The target is an acyl-CoA synthetase from Alphaproteobacteria, possibly just one domain of it.

Target sequence: MAKLHELAKVIRSKNAGALLLTLDIMFDNEEAYRTVFDSGVLSPRKIASLYNLSDNQVEIIAFEVALAIKITIPRHTTAGSPGDSDVYGAQQHAPLLDLEITSG

Starting binder: SISKEDREFLQEVLEFYPEDDEFLRFFFEFYAKYPKLISKEHFELLKKSRGDNKKLYKLMRELVKEQ

A model of the two together, with the target as the first chain:
């Protein structure tokens, strides 16, 4: 069993406008990409659970030729609003780091 | 299969278009179909476009004409 951060080259978050956040998972080899993608662990249900969202608020797109997976979710705090501790959305990927990838 | 350098450039495209899933799908489908048409110099032009999809569509149409 491996953790996502051990298989991925990059795990990153970024704003997609003021209301949305993207989580990018990028790999430097096809084997690591296949291991993560084929596991089914990166699912709307799992992501929704990690971020306290509904399944239908999660969009996941795989870009196989780039060995990358892009996840789009709503921000809980609008970017730049008074309660926002991460205006650029760059610090929100942490729940993904220790996600366990199971064969299966 | 693509080279490490080409893969890294493809991954950079995700950085420039975080809000534009339609463009990203189009670009990666184009690259998968015509991998030899997009060079390192073309990636530099994409970076300079800074998300201007008109320039990108124009570039890709021009590259296909060279076929």
């Amino acid at each position: 069993m491996a953790k996502l951060h051990e298989l991925a080259k990059v795990i990153r978050s970024k704003n997609a406008g003021a209301l949305l956040l993207t989580l990018d998972i990028m790999f430097d080899n096809e084997e690591a990409y296949r291991t993560v993608f084929d596991s089914g662990v990166l699912s709307p249900r799992k992501i929704a659970s990690l971020y306290n969202l509904s399944d239908n608020q999660v969009e996941i797109i795989a870009f196989e030729v780039a060995l990358a997976i892009k996840i789009t979710i709503p921000r809980h705090t609008t970017a730049g609003s008074p309660g926002d501790s991460d205006v650029y959305g760059a610090q929100q990927h942490a729940p993904l780091l220790d996600l366990e990838i199971t064969s299966g | 299969s693509i080279s490490k350098e080409d893969r890294e450039f493809l991954q950079e495209v995700l950085e420039f278009y975080p809000e534009d899933d339609e463009f990203l799908r189009f670009f990666f489908e184009f690259y998968a179909k015509y991998p030899k048409l997009i060079s390192k110099e073309h990636f530099e032009l994409l970076k300079k476009s800074r998300g201007d999809n008109k320039k990108l569509y124009k570039l890709m149409r021009e590259l296909v004409k060279e076929q």

All structures and binding effects described here were computed by a prediction model, not measured in a laboratory.

The first mutant, Q11->H/E15->Q/E19->R, left predicted affinity about the same. In the binder's first helix, H11 still lay against target M26 and A66 but lost the hydrogen bonds to the backbone of target F27 and L67. Q15 traded a salt bridge with target R12 for a hydrogen bond, while R19, in the following loop, bonded to the backbone of target A16 instead of G17. The starting design stayed in place.

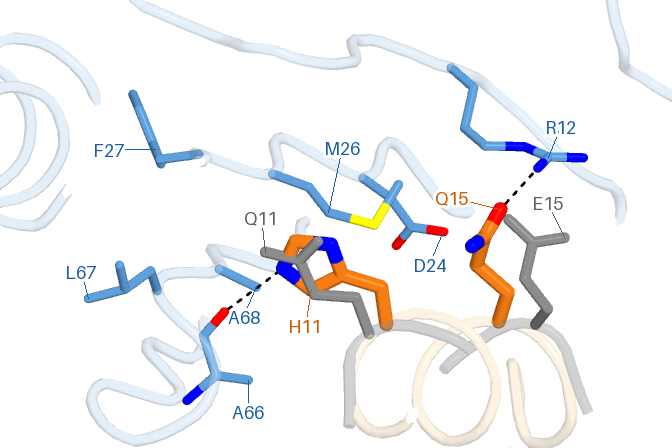
Q11->H and E15->Q near target R12, M26, F27 and A66, with old side chains in gray, new ones in orange and target residues in blue. In every panel, a dashed line is a polar contact in that particular model; some don't hold up in repeat predictions, and the text doesn't count them.

With L24->A/K65->E, the modelled interface deteriorated. L24, in the binder's second helix, had rested on target F63 and K70. Alanine reached neither, the pose shifted, and the binder's loop lost its hold on target A16, G17 and K70. Binder position 65 made no lasting contact either way, so the missing leucine is the likelier cause.

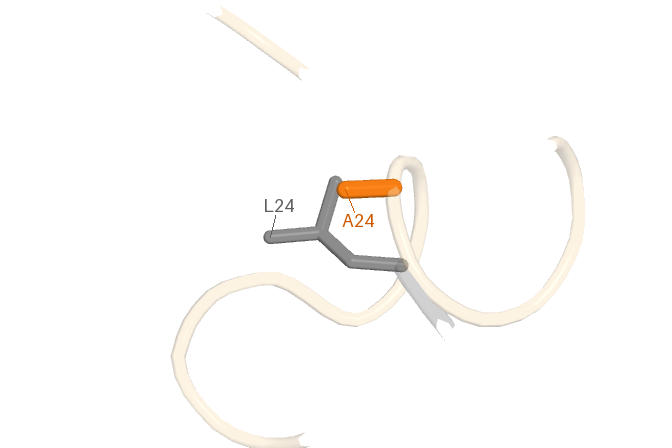
L24->A, with the old binder laid onto the new pose and no target residue near enough to draw.

Q11->W/A32->K brought a predicted gain. The tryptophan kept the hydrogen bond to the backbone of target A66 and spread across target K9, M26 and F27. Its broad ring plausibly buried enough surface to outweigh the glutamine's lost hydrogen bonds. Binder K32 had no steady partner, though its share cannot be separated out. This became the best design so far.

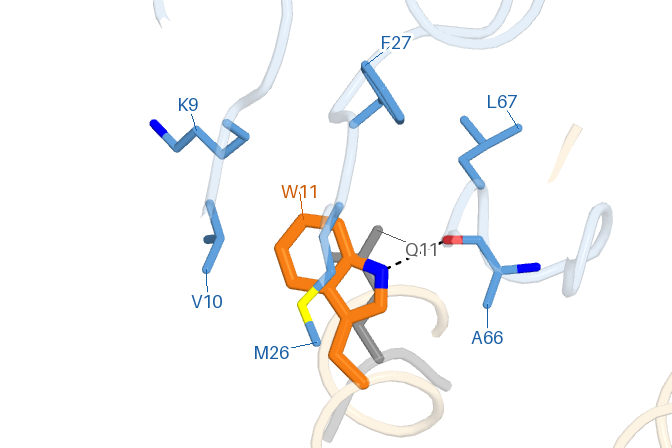
Q11->W beside target K9, M26, F27 and A66.

Predicted affinity was far lower for L10->Q/W11->F, and the model could not place the binder reliably. Binder L10 had covered target V65 and A66, a nonpolar patch that probably suits glutamine poorly. Phenylalanine also lacks tryptophan's ring NH and some of its area, so either swap could have mattered.

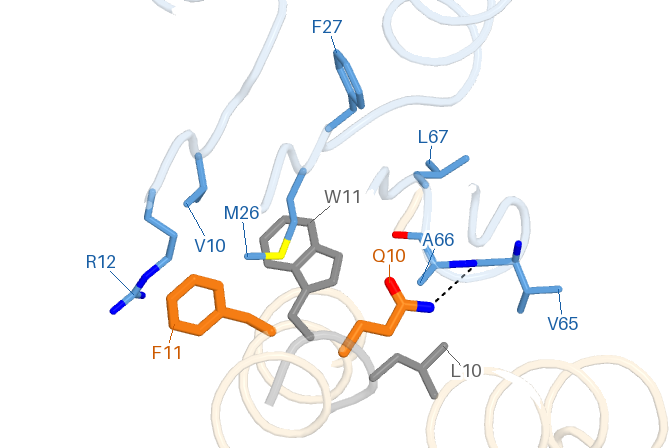
L10->Q and W11->F near target M26, F27, V65 and A66.

L14->I/P18->S made no real difference to predicted affinity and was not kept. Binder I14 stayed on target F63 and added M26. In the loop, S18 lost proline's contact with target A16 but retained the hydrogen bond to target K70, which comes from the binder's backbone. Small gains and losses may have cancelled.

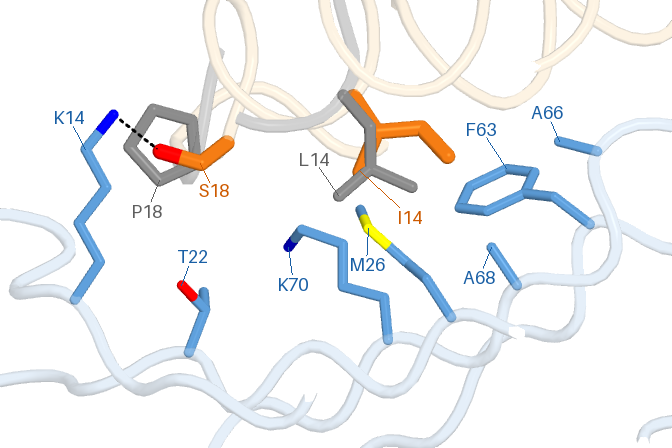
L14->I and P18->S near target K14, M26, F63 and K70.

A large predicted loss followed L10->Y/F28->K. Binder Y10 still touched target V65 and A66, but position 28, in the second helix, changed partners. The phenylalanine had covered target F63, V65 and A66, whereas the lysine turned toward target I61 and formed a salt bridge with E59. An exposed ion pair was probably poor compensation for that hydrophobic packing.

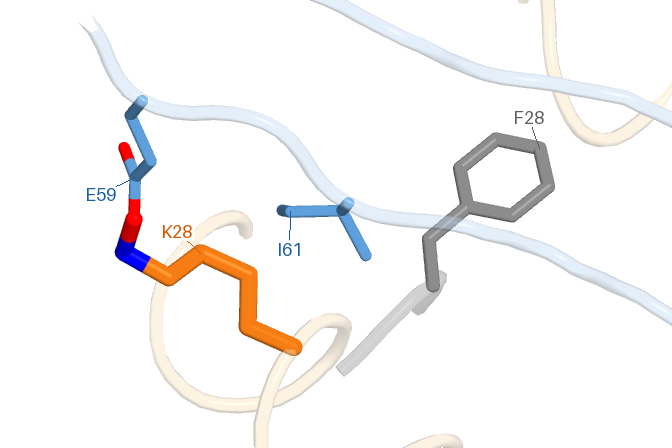
F28->K near target E59 and I61, with the old binder laid onto the new pose.

R7->S/P18->I/E19->A was predicted to destabilize the complex severely, leaving no trustworthy pose. Binder R7 had lain along target D28 and L67 and hydrogen-bonded to the D28 backbone, a reach serine cannot match. The other swaps altered the binder loop that met target A16 and K70, so the blame could not be assigned.

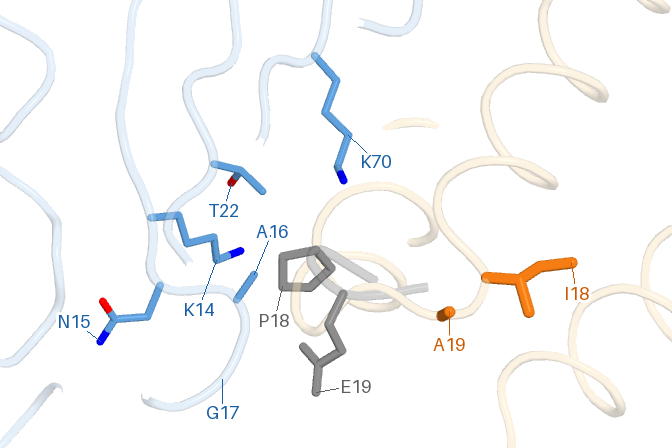
P18->I and E19->A near target K14, A16 and K70, with the mutant laid onto the earlier design's pose.

The modelled interface also deteriorated sharply with R7->Q/R25->Y. Binder Q7 bonded to the backbone of target F27 but gave up D28 and L67. In the second helix, R25 had paired with target E59 and rested on I61, while the tyrosine only grazed target F63. Both arginines had faced acidic residues, so their charge as well as their length may have been missed.

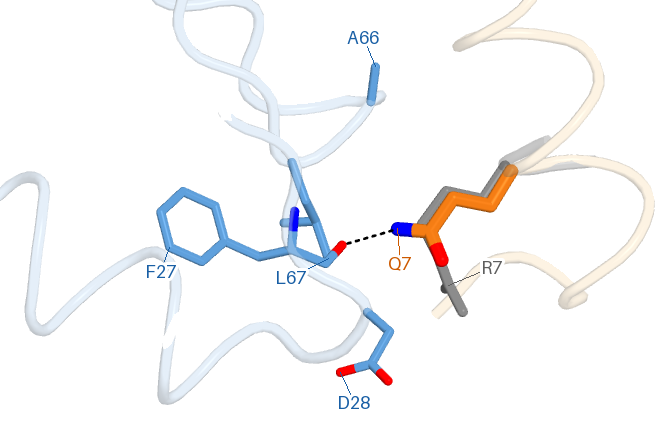
R7->Q beside target F27, D28 and L67.

For R7->Y/F16->Q, predicted affinity decreased steeply and the binder's placement became uncertain. A rigid, neutral tyrosine is an unlikely substitute for arginine beside target D28. Binder F16 had no regular target contact, but it may have supported the binder's own fold.

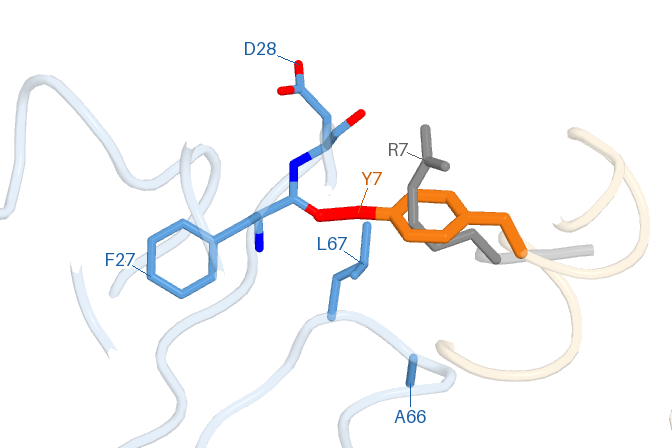
R7->Y near target F27, D28 and L67.

L10->F/E15->I gave a large predicted loss. Binder F10 touched target A66 but no longer V65. I15 still lay against target R12 and M26, without the R12 salt bridge or the backbone hydrogen bond to target K14, and binder R25 lost its pairing with target E59. Glutamine had been tolerated at position 15 in an earlier mutant, so the trouble may have been the complete loss of polarity there, the bulkier residue at 10, or both.

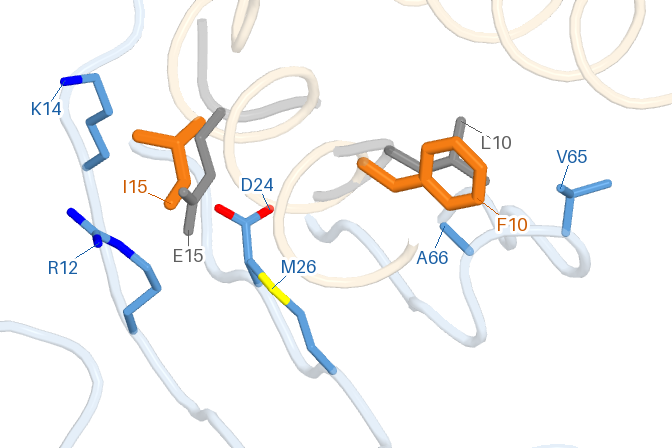
L10->F and E15->I near target R12, K14, V65 and A66.

Predicted affinity was again much lower with L10->V/L14->N/F28->Y, for which no dependable pose emerged. The three original binder residues had together covered target F63, V65 and A66. Shortening one and adding polar groups to the others probably undermined that hydrophobic cluster.

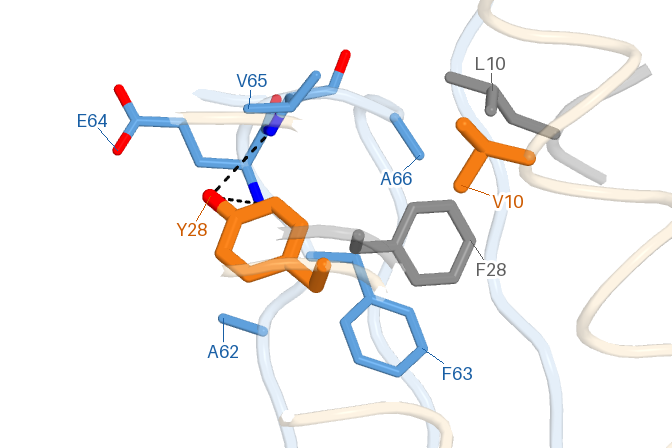
L10->V and F28->Y near target F63, V65 and A66.

L14->P/L24->E/R25->M was predicted to destabilize the complex greatly, and the model settled on no clear arrangement. Proline probably disrupted the binder's first helix, glutamate put a charge where leucine had met target F63, and methionine could not form a salt bridge with target E59.

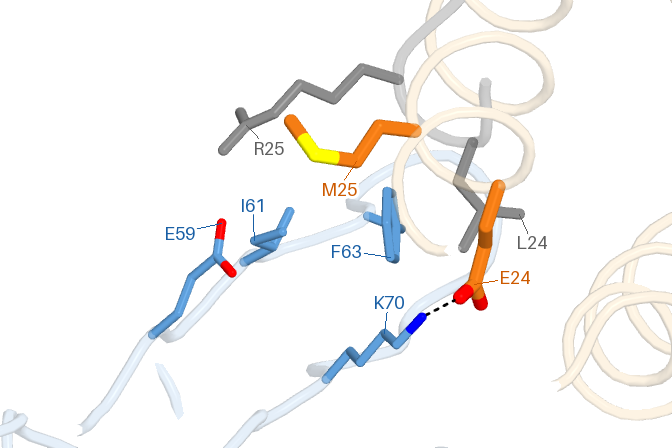
L24->E and R25->M near target E59, I61, F63 and K70.

F16->D/L24->R/R25->Y likewise produced a large predicted loss and no reliable pose. Arginine would bring a positive charge next to target K70 at a site previously filled by leucine, and tyrosine removed the partner of target E59. Aspartate at binder position 16 may also have disturbed the fold.

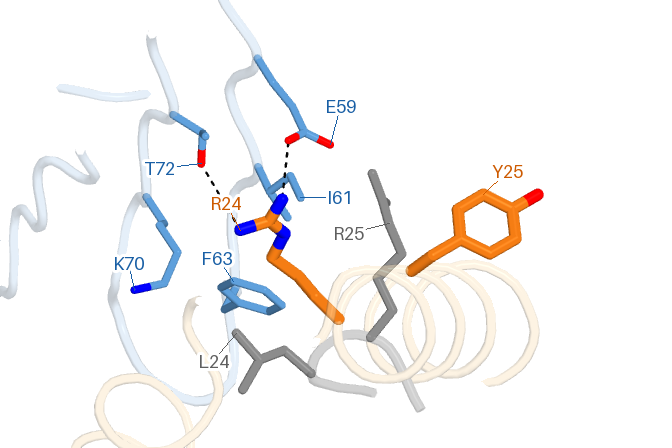
L24->R and R25->Y near target E59, I61, F63 and K70.

The modelled interface improved with E15->D/K55->L/L63->F. Binder E15 had formed a salt bridge with target R12. The shorter aspartate paired with both R12 and K14 of the target and kept the backbone hydrogen bond to K14, although it remained near the like-charged target D24. Binder P18 also settled against target K14, and binder K32 against target V65. L55 and F63, in the binder's fourth helix, made no steady target contact. The added salt bridge is the most direct explanation, but an indirect effect of those two swaps is possible. All three were carried forward in the new best design so far.

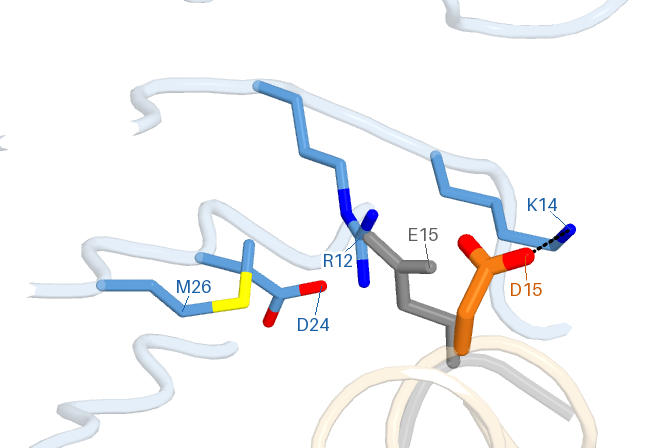
E15->D among target R12, K14, D24 and M26.

Predicted affinity decreased with D6->Q/L14->I/F28->V. Binder position 6 stayed clear of the target, and I14 kept leucine's contacts with target F63 and K70. V28 still reached target F63 but not V65 or A66. That reduced coverage probably mattered most, despite new contacts elsewhere, including a hydrogen bond from binder D21 to target T72.

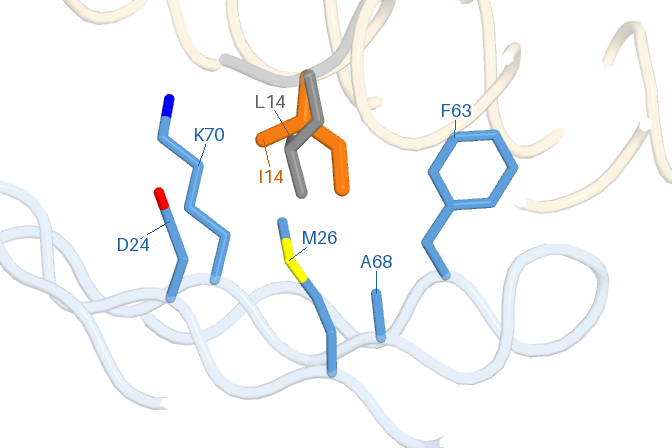
L14->I near target M26, F63 and K70.

L14->I/P18->S, now made on the updated design, gave a predicted loss. Binder I14 gained target M26 but lost K70, S18 left target K14 and A16, and binder K32 slipped off target V65. The same pair had been neutral earlier, perhaps because the lost contacts with target K70, K14 and V65 were not yet there to lose.

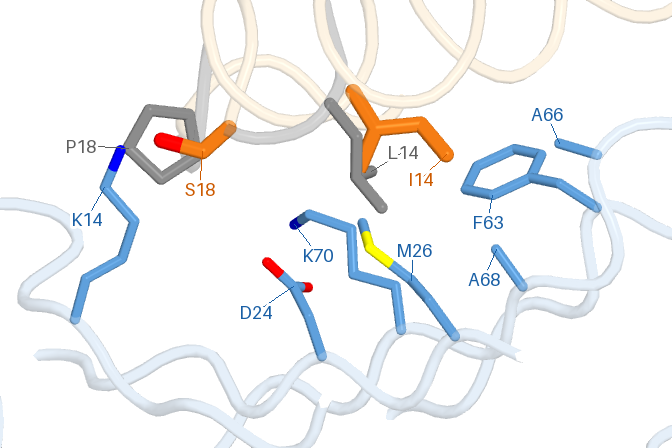
L14->I and P18->S near target K14, M26, F63 and K70.

The best design overall therefore carried Q11->W/E15->D/A32->K/K55->L/L63->F. Its predicted affinity was far higher than the starting binder's, and its interface was modelled with confidence.

Final binder: SISKEDREFLWEVLDFYPEDDEFLRFFFEFYKKYPKLISKEHFELLKKSRGDNKLLYKLMREFVKEQ

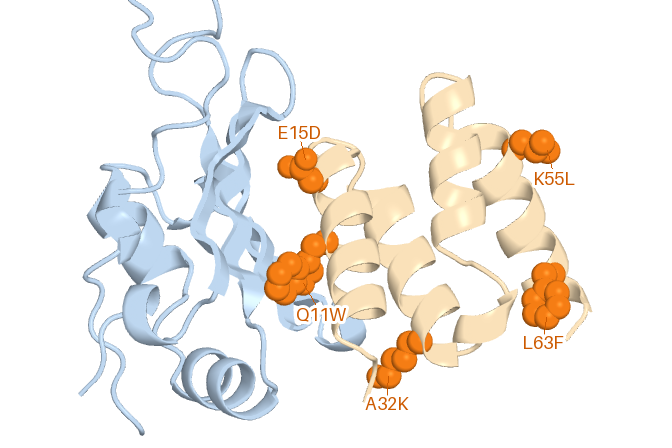
The final complex, with the target in pale blue, the binder in pale orange and the side chains changed from the start as orange spheres.

The predictions favor a binder that covers target F63, V65 and A66 with well-fitted hydrophobic side chains: leucines at binder positions 10, 14 and 24, and phenylalanine at 28. Beside that cluster, they favor tryptophan at 11, lying across target K9, M26 and F27.

Around the edge, they favor arginine at binder position 7 for target D28, aspartate at 15 for target R12 and K14, and arginine at 25 for target E59. Proline at 18 fits against target K14 and A16, and the unchanged binder D21 pairs with target K70.

The things to avoid are small or charged residues in the hydrophobic cluster, replacements for L10 or either interface arginine, and a nonpolar residue at binder position 15. Because every mutant combined several swaps, these are inferred preferences, and even a swap that is harmless in one design may carry a predicted cost in the next.